Engineer: The target is the medium/long-chain acyl-CoA thioesterase YigI from Actinomycetes.

Target sequence: MIESSAESLALAAAVLDAQPFNAVVGARITAFGGGNAELVLDIEDRHRQQFGVAHGGVLAYLADNALTFAAGSVLGTDVLTGGVDVNYLRAARDGRLRTTATVVHRARTHAVTTAEIWHETDGAEPRLCAIARGTVFVTAPGASR

Starting minibinder: RKKLFASKESQEKIAKLFLKFMLGNSSEDTLLRVLRNLYKKGYINEDIFERMKKKVEEYFAAQ

Predicted structure:
Amino acid sequence: MIESSAESLALAAAVLDAQPFNAVVGARITAFGGGNAELVLDIEDRHRQQFGVAHGGVLAYLADNALTFAAGSVLGTDVLTGGVDVNYLRAARDGRLRTTATVVHRARTHAVTTAEIWHETDGAEPRLCAIARGTVFVTAPGASR
Amino acid sequence: RKKLFASKESQEKIAKLFLKFMLGNSSEDTLLRVLRNLYKKGYINEDIFERMKKKVEEYFAAQ
């Protein structure tokens, strides 16, 4: 298990920035360790769908990534998400999306995780805009080692 | 080079975490990308970066 610390968060941030797709999206990791992860995204035009709200695919990306980091902190870094179920509750147009993920059950070969995506705007209380659940599996070391 | 964001003690702890949890669990390309990011962000200095890069390269050369 990787415990929460400034050092484990720094490592997680470096891992996140090694994802080429995150260069497209621009999420930041703000908490990591002990079965928990938190990603933050400032909403910009590239995240919006045709009606101007954050695209459901961006929310799904945040959930998937957060669940995987949370699970990786307890399973090890060689993991693969088996599936993510997302329920979209409210639209988010501007401001920030804060995604928190937590491992709720750890087994030998997988972890069951949950996540919440909260919409933050200046001067308003955060609003829950999506919830997610996923299962993350330990993988065998790949041939690309 | 520019100022580091992490103390020397923190830099060594980051290096230990990298070796413990990532070496043997990721491709060489992924590990080198992560090391470059740690260096660019100021979490490890050049000496630590070069030492860890060498360890990664030696690990895969022995595979």

Analyst: All the structures and outcomes here come from computation, not from experiment.

Engineer: Our template, the best design so far, is the starting binder. Is it worse after F5→Y, Y39→L, Y43→E and F60→V?

Analyst: Yes, it is predicted to bind far worse. In the template, loop residue Y43 rests on target A10 and helix 3's F60 on target R145, while F5 and Y39 make no lasting contact. The variant cannot be placed reliably, so the cause is unclear.

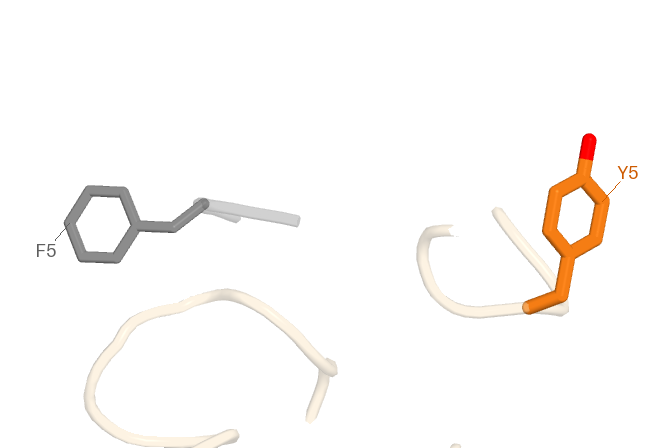
F5→Y laid onto the template's pose, old side chain gray and new orange; target residues, blue in other close-ups, are too distant to draw. These views use one predicted model apiece and draw its polar contacts as dashes; a bond that most other predictions lack is treated as absent in the text.

Engineer: Would I14→V, F18→D, G24→A and Y43→S make the binder better?

Analyst: Probably not; it looks much worse, with no dependable predicted pose. Binder helix 1 normally sets I14 against target E7 and A10, and F18 against target L11. A charged aspartate beside that leucine is a plausible culprit, though all four mutations alter contacting residues.

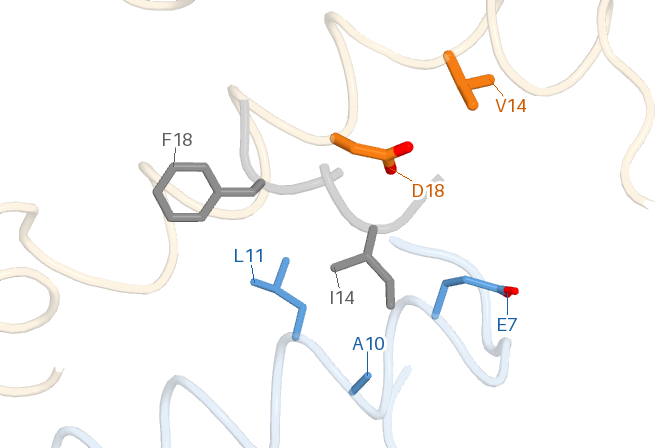
F18→D and I14→V laid onto the template's pose, with target E7, A10 and L11.

Engineer: Compared with the template, does the version with L38→Q and Y59→F have improved binding?

Analyst: No, predicted binding declines sharply, and the pose becomes uncertain. L38, on binder helix 2, covers target L11 and A14, whereas Y59 has no stable contact. I suspect the polar glutamine suits that nonpolar patch poorly.

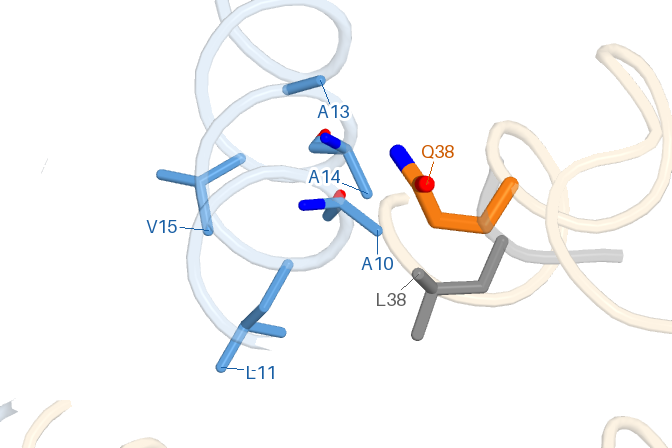
L38→Q overlaid on the template's pose, near target L11 and A14.

Engineer: Is the variant with F21→M, S26→N, R33→Y and L38→I a weaker or stronger partner?

Analyst: Much weaker, the prediction suggests. M21 keeps target I2 and adds L11, and Y33 meets target A18, but I38 loses target L11. The binder shifts, gaining some contacts while its K13 loses a salt bridge to target E7. Isoleucine's different branching may contribute.

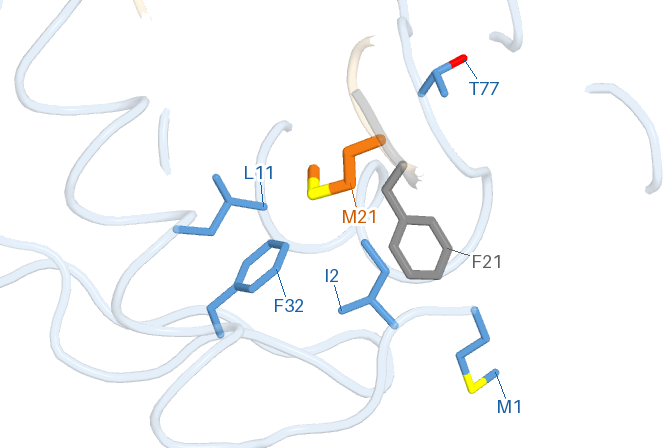
F21→M with target M1, I2, L11 and T77.

Engineer: Is the binder worse after K13→E, M22→F, N25→Y and E28→L?

Analyst: Yes, modelled binding is far worse. F22 retains target L11 and V15 and adds T77, Y25 stays on target D78, and position 28 remains uninvolved. E13, however, replaces the salt bridge to target E7 with a pair of like charges, which may explain part of the drop.

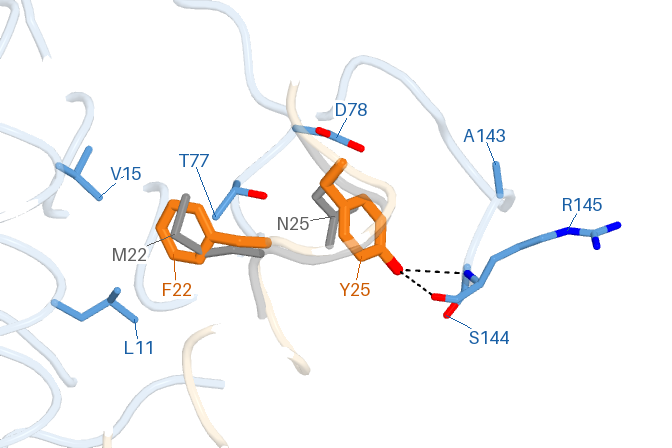
M22→F and N25→Y with target L11, V15, T77 and D78.

Engineer: Would K13→E, I14→R, S27→N and K41→L make it better?

Analyst: Probably not; it looks far worse, and no convincing complex is predicted. The mutations remove both lysines that pair with target acids, K13 with E7 and K41 with D17. They also put a charge where I14 lay against target A10. Any of these could matter.

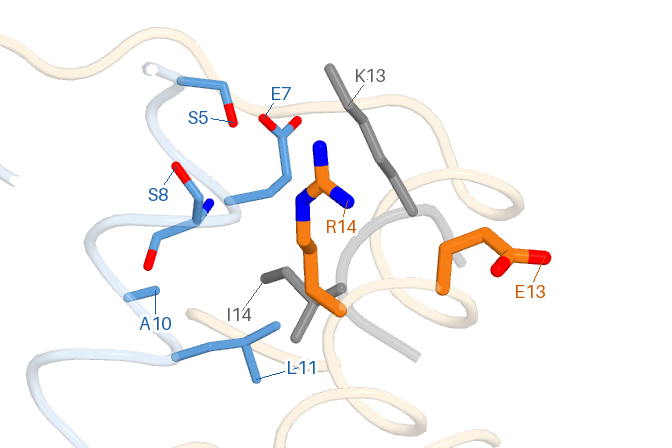
I14→R and K13→E with target E7, A10 and L11.

Engineer: Against the template, do E28→K and N37→R improve binding?

Analyst: No, predicted binding is on a par, so the template stays. On helix 2, R37 gives up asparagine's hydrogen bond to the backbone of target A14, but reaches target A18 and forms a salt bridge with D17. Binder K41 loses its own bridge to that aspartate, so the changes may cancel. K28 makes no regular contact.

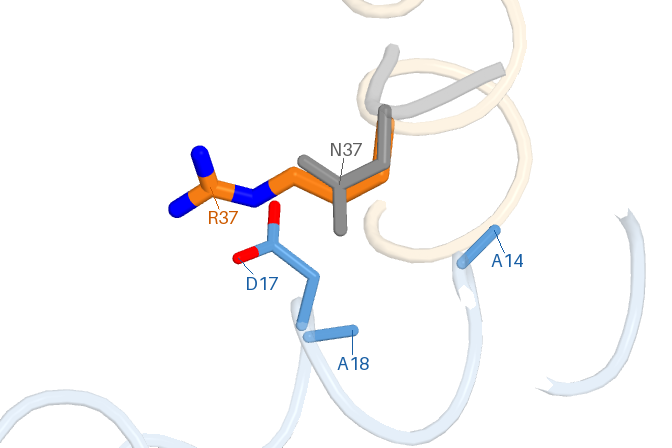
N37→R with target A14, D17 and A18.

Engineer: Is the variant with R33→Y and N37→V a weaker or stronger partner?

Analyst: Far weaker, by the prediction. Y33 settles on target A18, and V37 still touches target A14 and D17 without the hydrogen bond. Losing that bond was tolerated in the previous round, so it is an incomplete explanation. Binder I14 and K41 also lose packing against target A10 and D17, respectively.

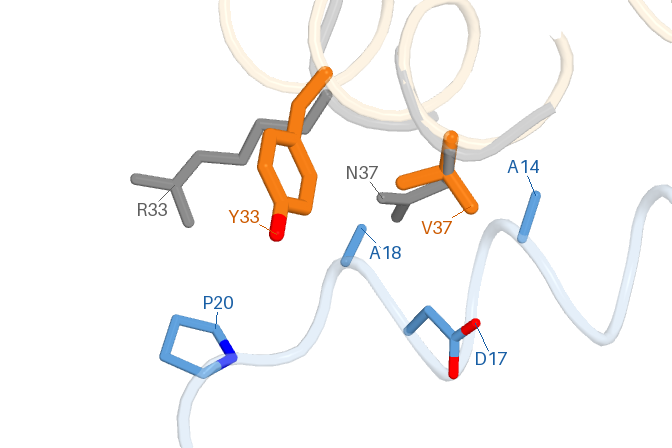
N37→V and R33→Y with target A14, D17, A18 and P20.

Engineer: Is the binder worse after L17→K, G24→E, R33→K and Y43→W?

Analyst: Yes, it is expected to bind much worse. In the template, helix 1's L17 lies against target E7 and S8, and the backbone of loop residue G24 hydrogen-bonds to target R145. Losing leucine's packing or glycine's flexibility could hurt, as could a bulkier ring at target A10, but there is no trustworthy pose to judge from.

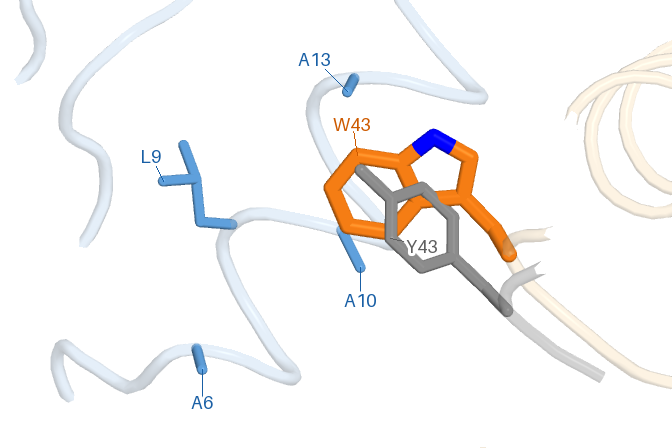
Y43→W laid onto the template's pose, with target A6, L9, A10 and A13.

Engineer: Would K13→E, V34→Y, L38→K and K41→Y make it better?

Analyst: Probably not; predicted binding looks far worse, with no clear placement. Binder V34 and L38 normally cover target L11, A14 and V15. A large ring and a charge probably fit badly there, and both salt-bridging lysines are replaced too.

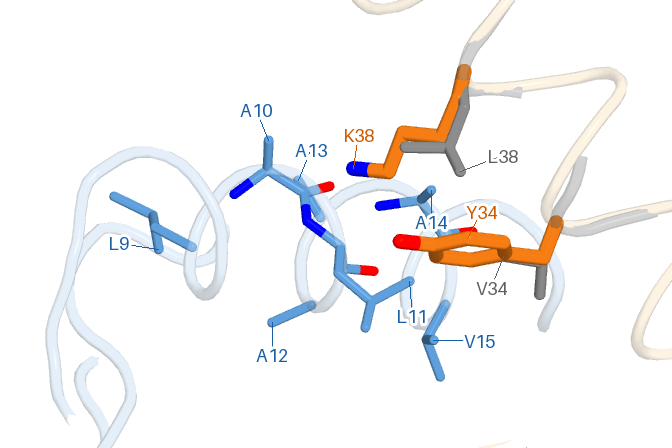
V34→Y and L38→K overlaid on the template's pose, with target L11, A14 and V15.

Engineer: Compared with the template, do F21→Y and T30→F improve binding?

Analyst: Yes, predicted binding improves, and this becomes the template. On helix 1, Y21 keeps target I2 and adds hydrogen bonds to the backbone of target M1 and, through its own backbone, to target T77. On helix 2, F30 covers target V15 and A18, where threonine had no lasting contact. Binder N25 also gains a backbone hydrogen bond to target D78. Either mutation, or both, may be responsible.

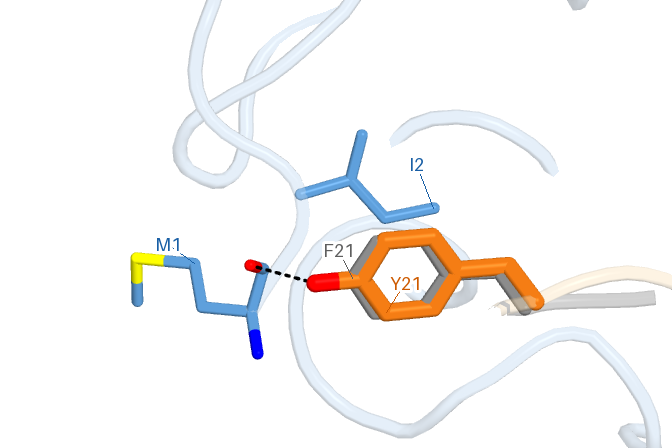
F21→Y with target M1 and I2.

Engineer: Does adding S26→N, F30→W, R33→M and V34→L give a weaker or stronger partner?

Analyst: Much weaker, it appears from the model. W30 and L34 keep their predecessors' contacts, W30 adds a hydrogen bond to the backbone of target A18, and M33 touches that alanine too. Binder N37 loses its bond to target A14. Larger side chains might push the helices apart, but the contacts hardly explain so large a fall.

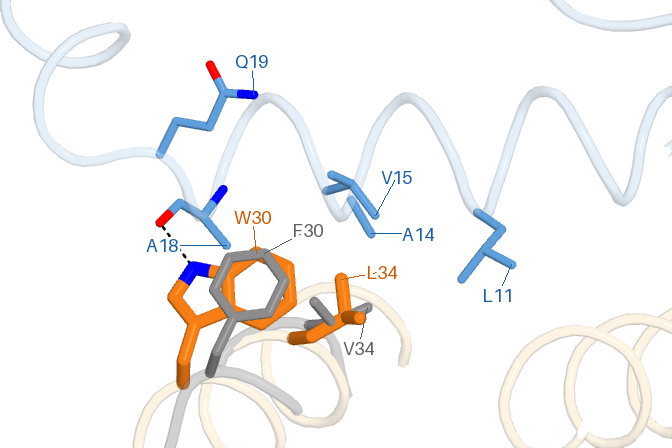
V34→L and F30→W with target A14, V15 and A18.

Engineer: Is the binder worse after F18→I, V34→L, L38→I and Y43→K?

Analyst: Yes, computed binding is far worse. I18 and K43 keep their contacts and L34 adds target L11, but I38 leaves that leucine and only grazes target A14. Binder N25 and N37 lose hydrogen bonds as well. Again, isoleucine seems unable to match leucine's reach at 38.

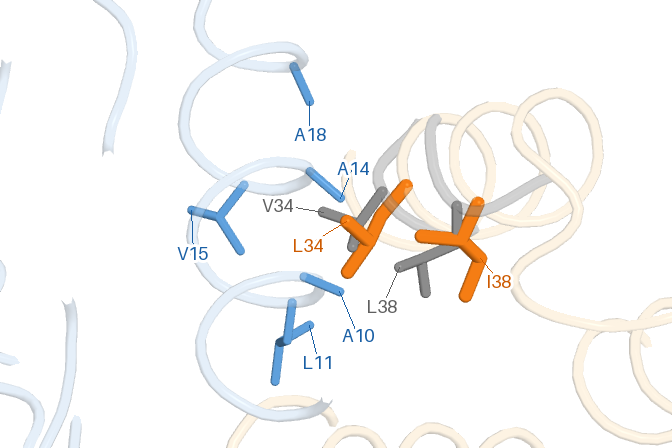
V34→L and L38→I with target L11, A14 and V15.

Engineer: Would F18→L, F30→Y, N37→D and L38→Q make it better?

Analyst: Probably not; it looks much worse and has no settled predicted pose. D37 would bring a negative charge near target D17, and Q38 again offers a polar group to target L11 and A14. Both are plausible liabilities.

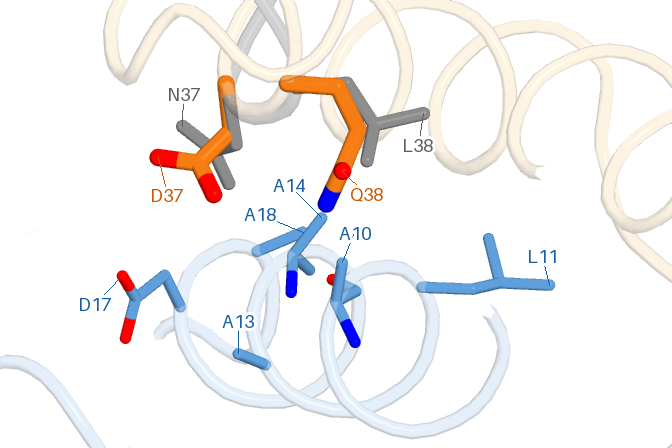
N37→D and L38→Q laid onto the template's pose, with target L11, A14 and D17.

Engineer: Relative to the template, do L38→Y and K41→A improve binding?

Analyst: No, predicted binding declines steeply, leaving the placement unresolved. Tyrosine may be too large for leucine's spot against target L11 and A14, and alanine cannot keep the salt bridge to target D17.

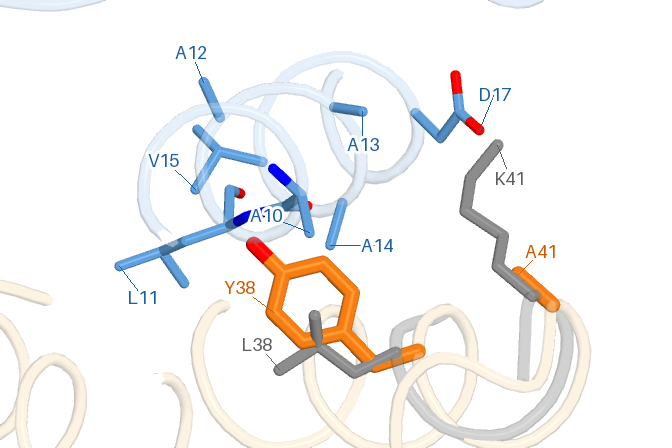
L38→Y and K41→A overlaid on the template's pose, with target L11, A14 and D17.

Engineer: Is the variant with M22→L, N37→A, K41→R and Y43→E a weaker or stronger partner?

Analyst: Stronger, the prediction suggests, so all four mutations enter the template. R41 keeps the salt bridge to target D17 and now leans on target A14, which A37 still touches without a hydrogen bond. The small alanine may leave room for arginine. L22 holds target L11 but drops V15, and E43 stays on target A10. No single mutation can take the credit.

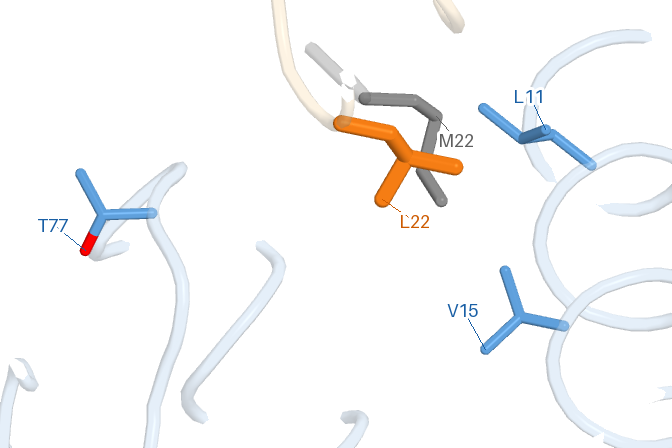
M22→L with target L11, V15 and T77.

Engineer: Is that template worse after S10→T and F60→V?

Analyst: No, it is predicted to bind about the same, and neither mutation is kept. On helix 1, T10 touches target E7 but lacks serine's hydrogen bond to it. Binder I14 and L22 regain target A10 and V15, respectively, perhaps compensating. Position 60 has no regular contact before or after.

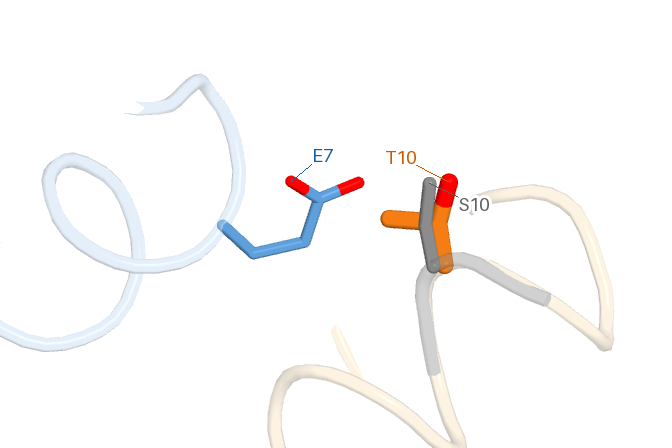
S10→T with target E7.

Engineer: Would I14→P and L38→S make the binder better?

Analyst: Probably not; it looks far worse, with no credible complex predicted. Proline could disrupt helix 1 where I14 meets target E7, and serine is likely too small and polar to cover target L11 and A14.

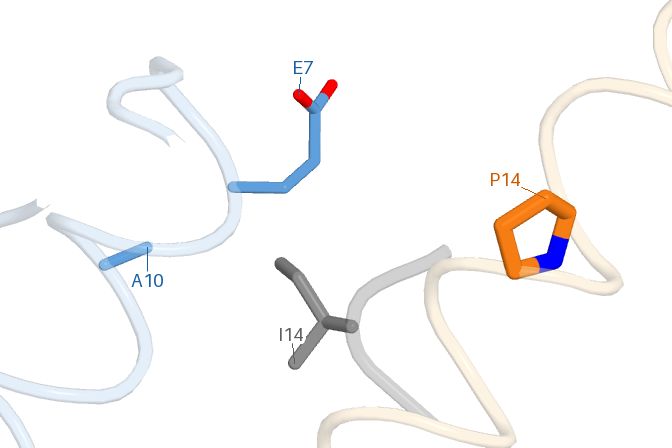
I14→P laid onto the template's pose, with target E7 and A10.

Engineer: Which design is best overall?

Analyst: The template carrying F21→Y, M22→L, T30→F, N37→A, K41→R and Y43→E. It is predicted to bind better than the start, and its interface is modelled with confidence.

Final sequence: RKKLFASKESQEKIAKLFLKYLLGNSSEDFLLRVLRALYKRGEINEDIFERMKKKVEEYFAAQ

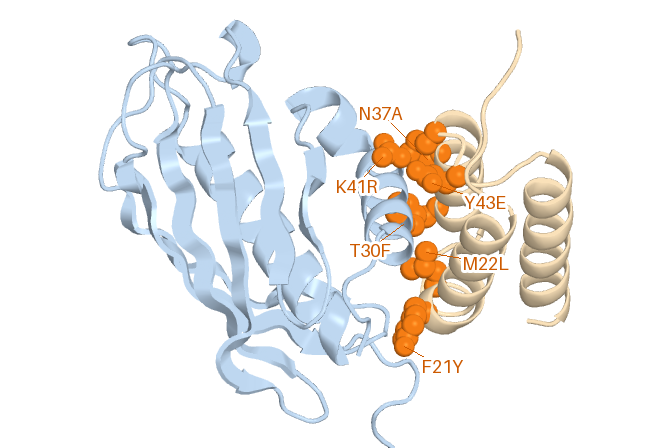
The whole final complex, target pale blue and binder pale orange, with side chains that differ from the start as orange spheres.

Engineer: What does this target want from a binder?

Analyst: The predictions favor well-fitted nonpolar side chains along the target's N-terminal helix: binder F18 and L22 on target L11, L38 on L11 and A14, V34 on A14 and V15, and F30 on V15 and A18. Around them, they favor a hydrogen-bonding aromatic, Y21, at target M1 and I2, and a positive residue facing target D17, here R41 accompanied by a small A37. The hydrogen bonds from binder positions 10 and 37 appear dispensable, and 43 need not be aromatic.

They disfavor replacing binder L38, enlarging V34, or putting an acid at 13 opposite target E7. Every variant with one of those changes is predicted to bind far worse, although each also carries other mutations, so the individual blame remains an inference.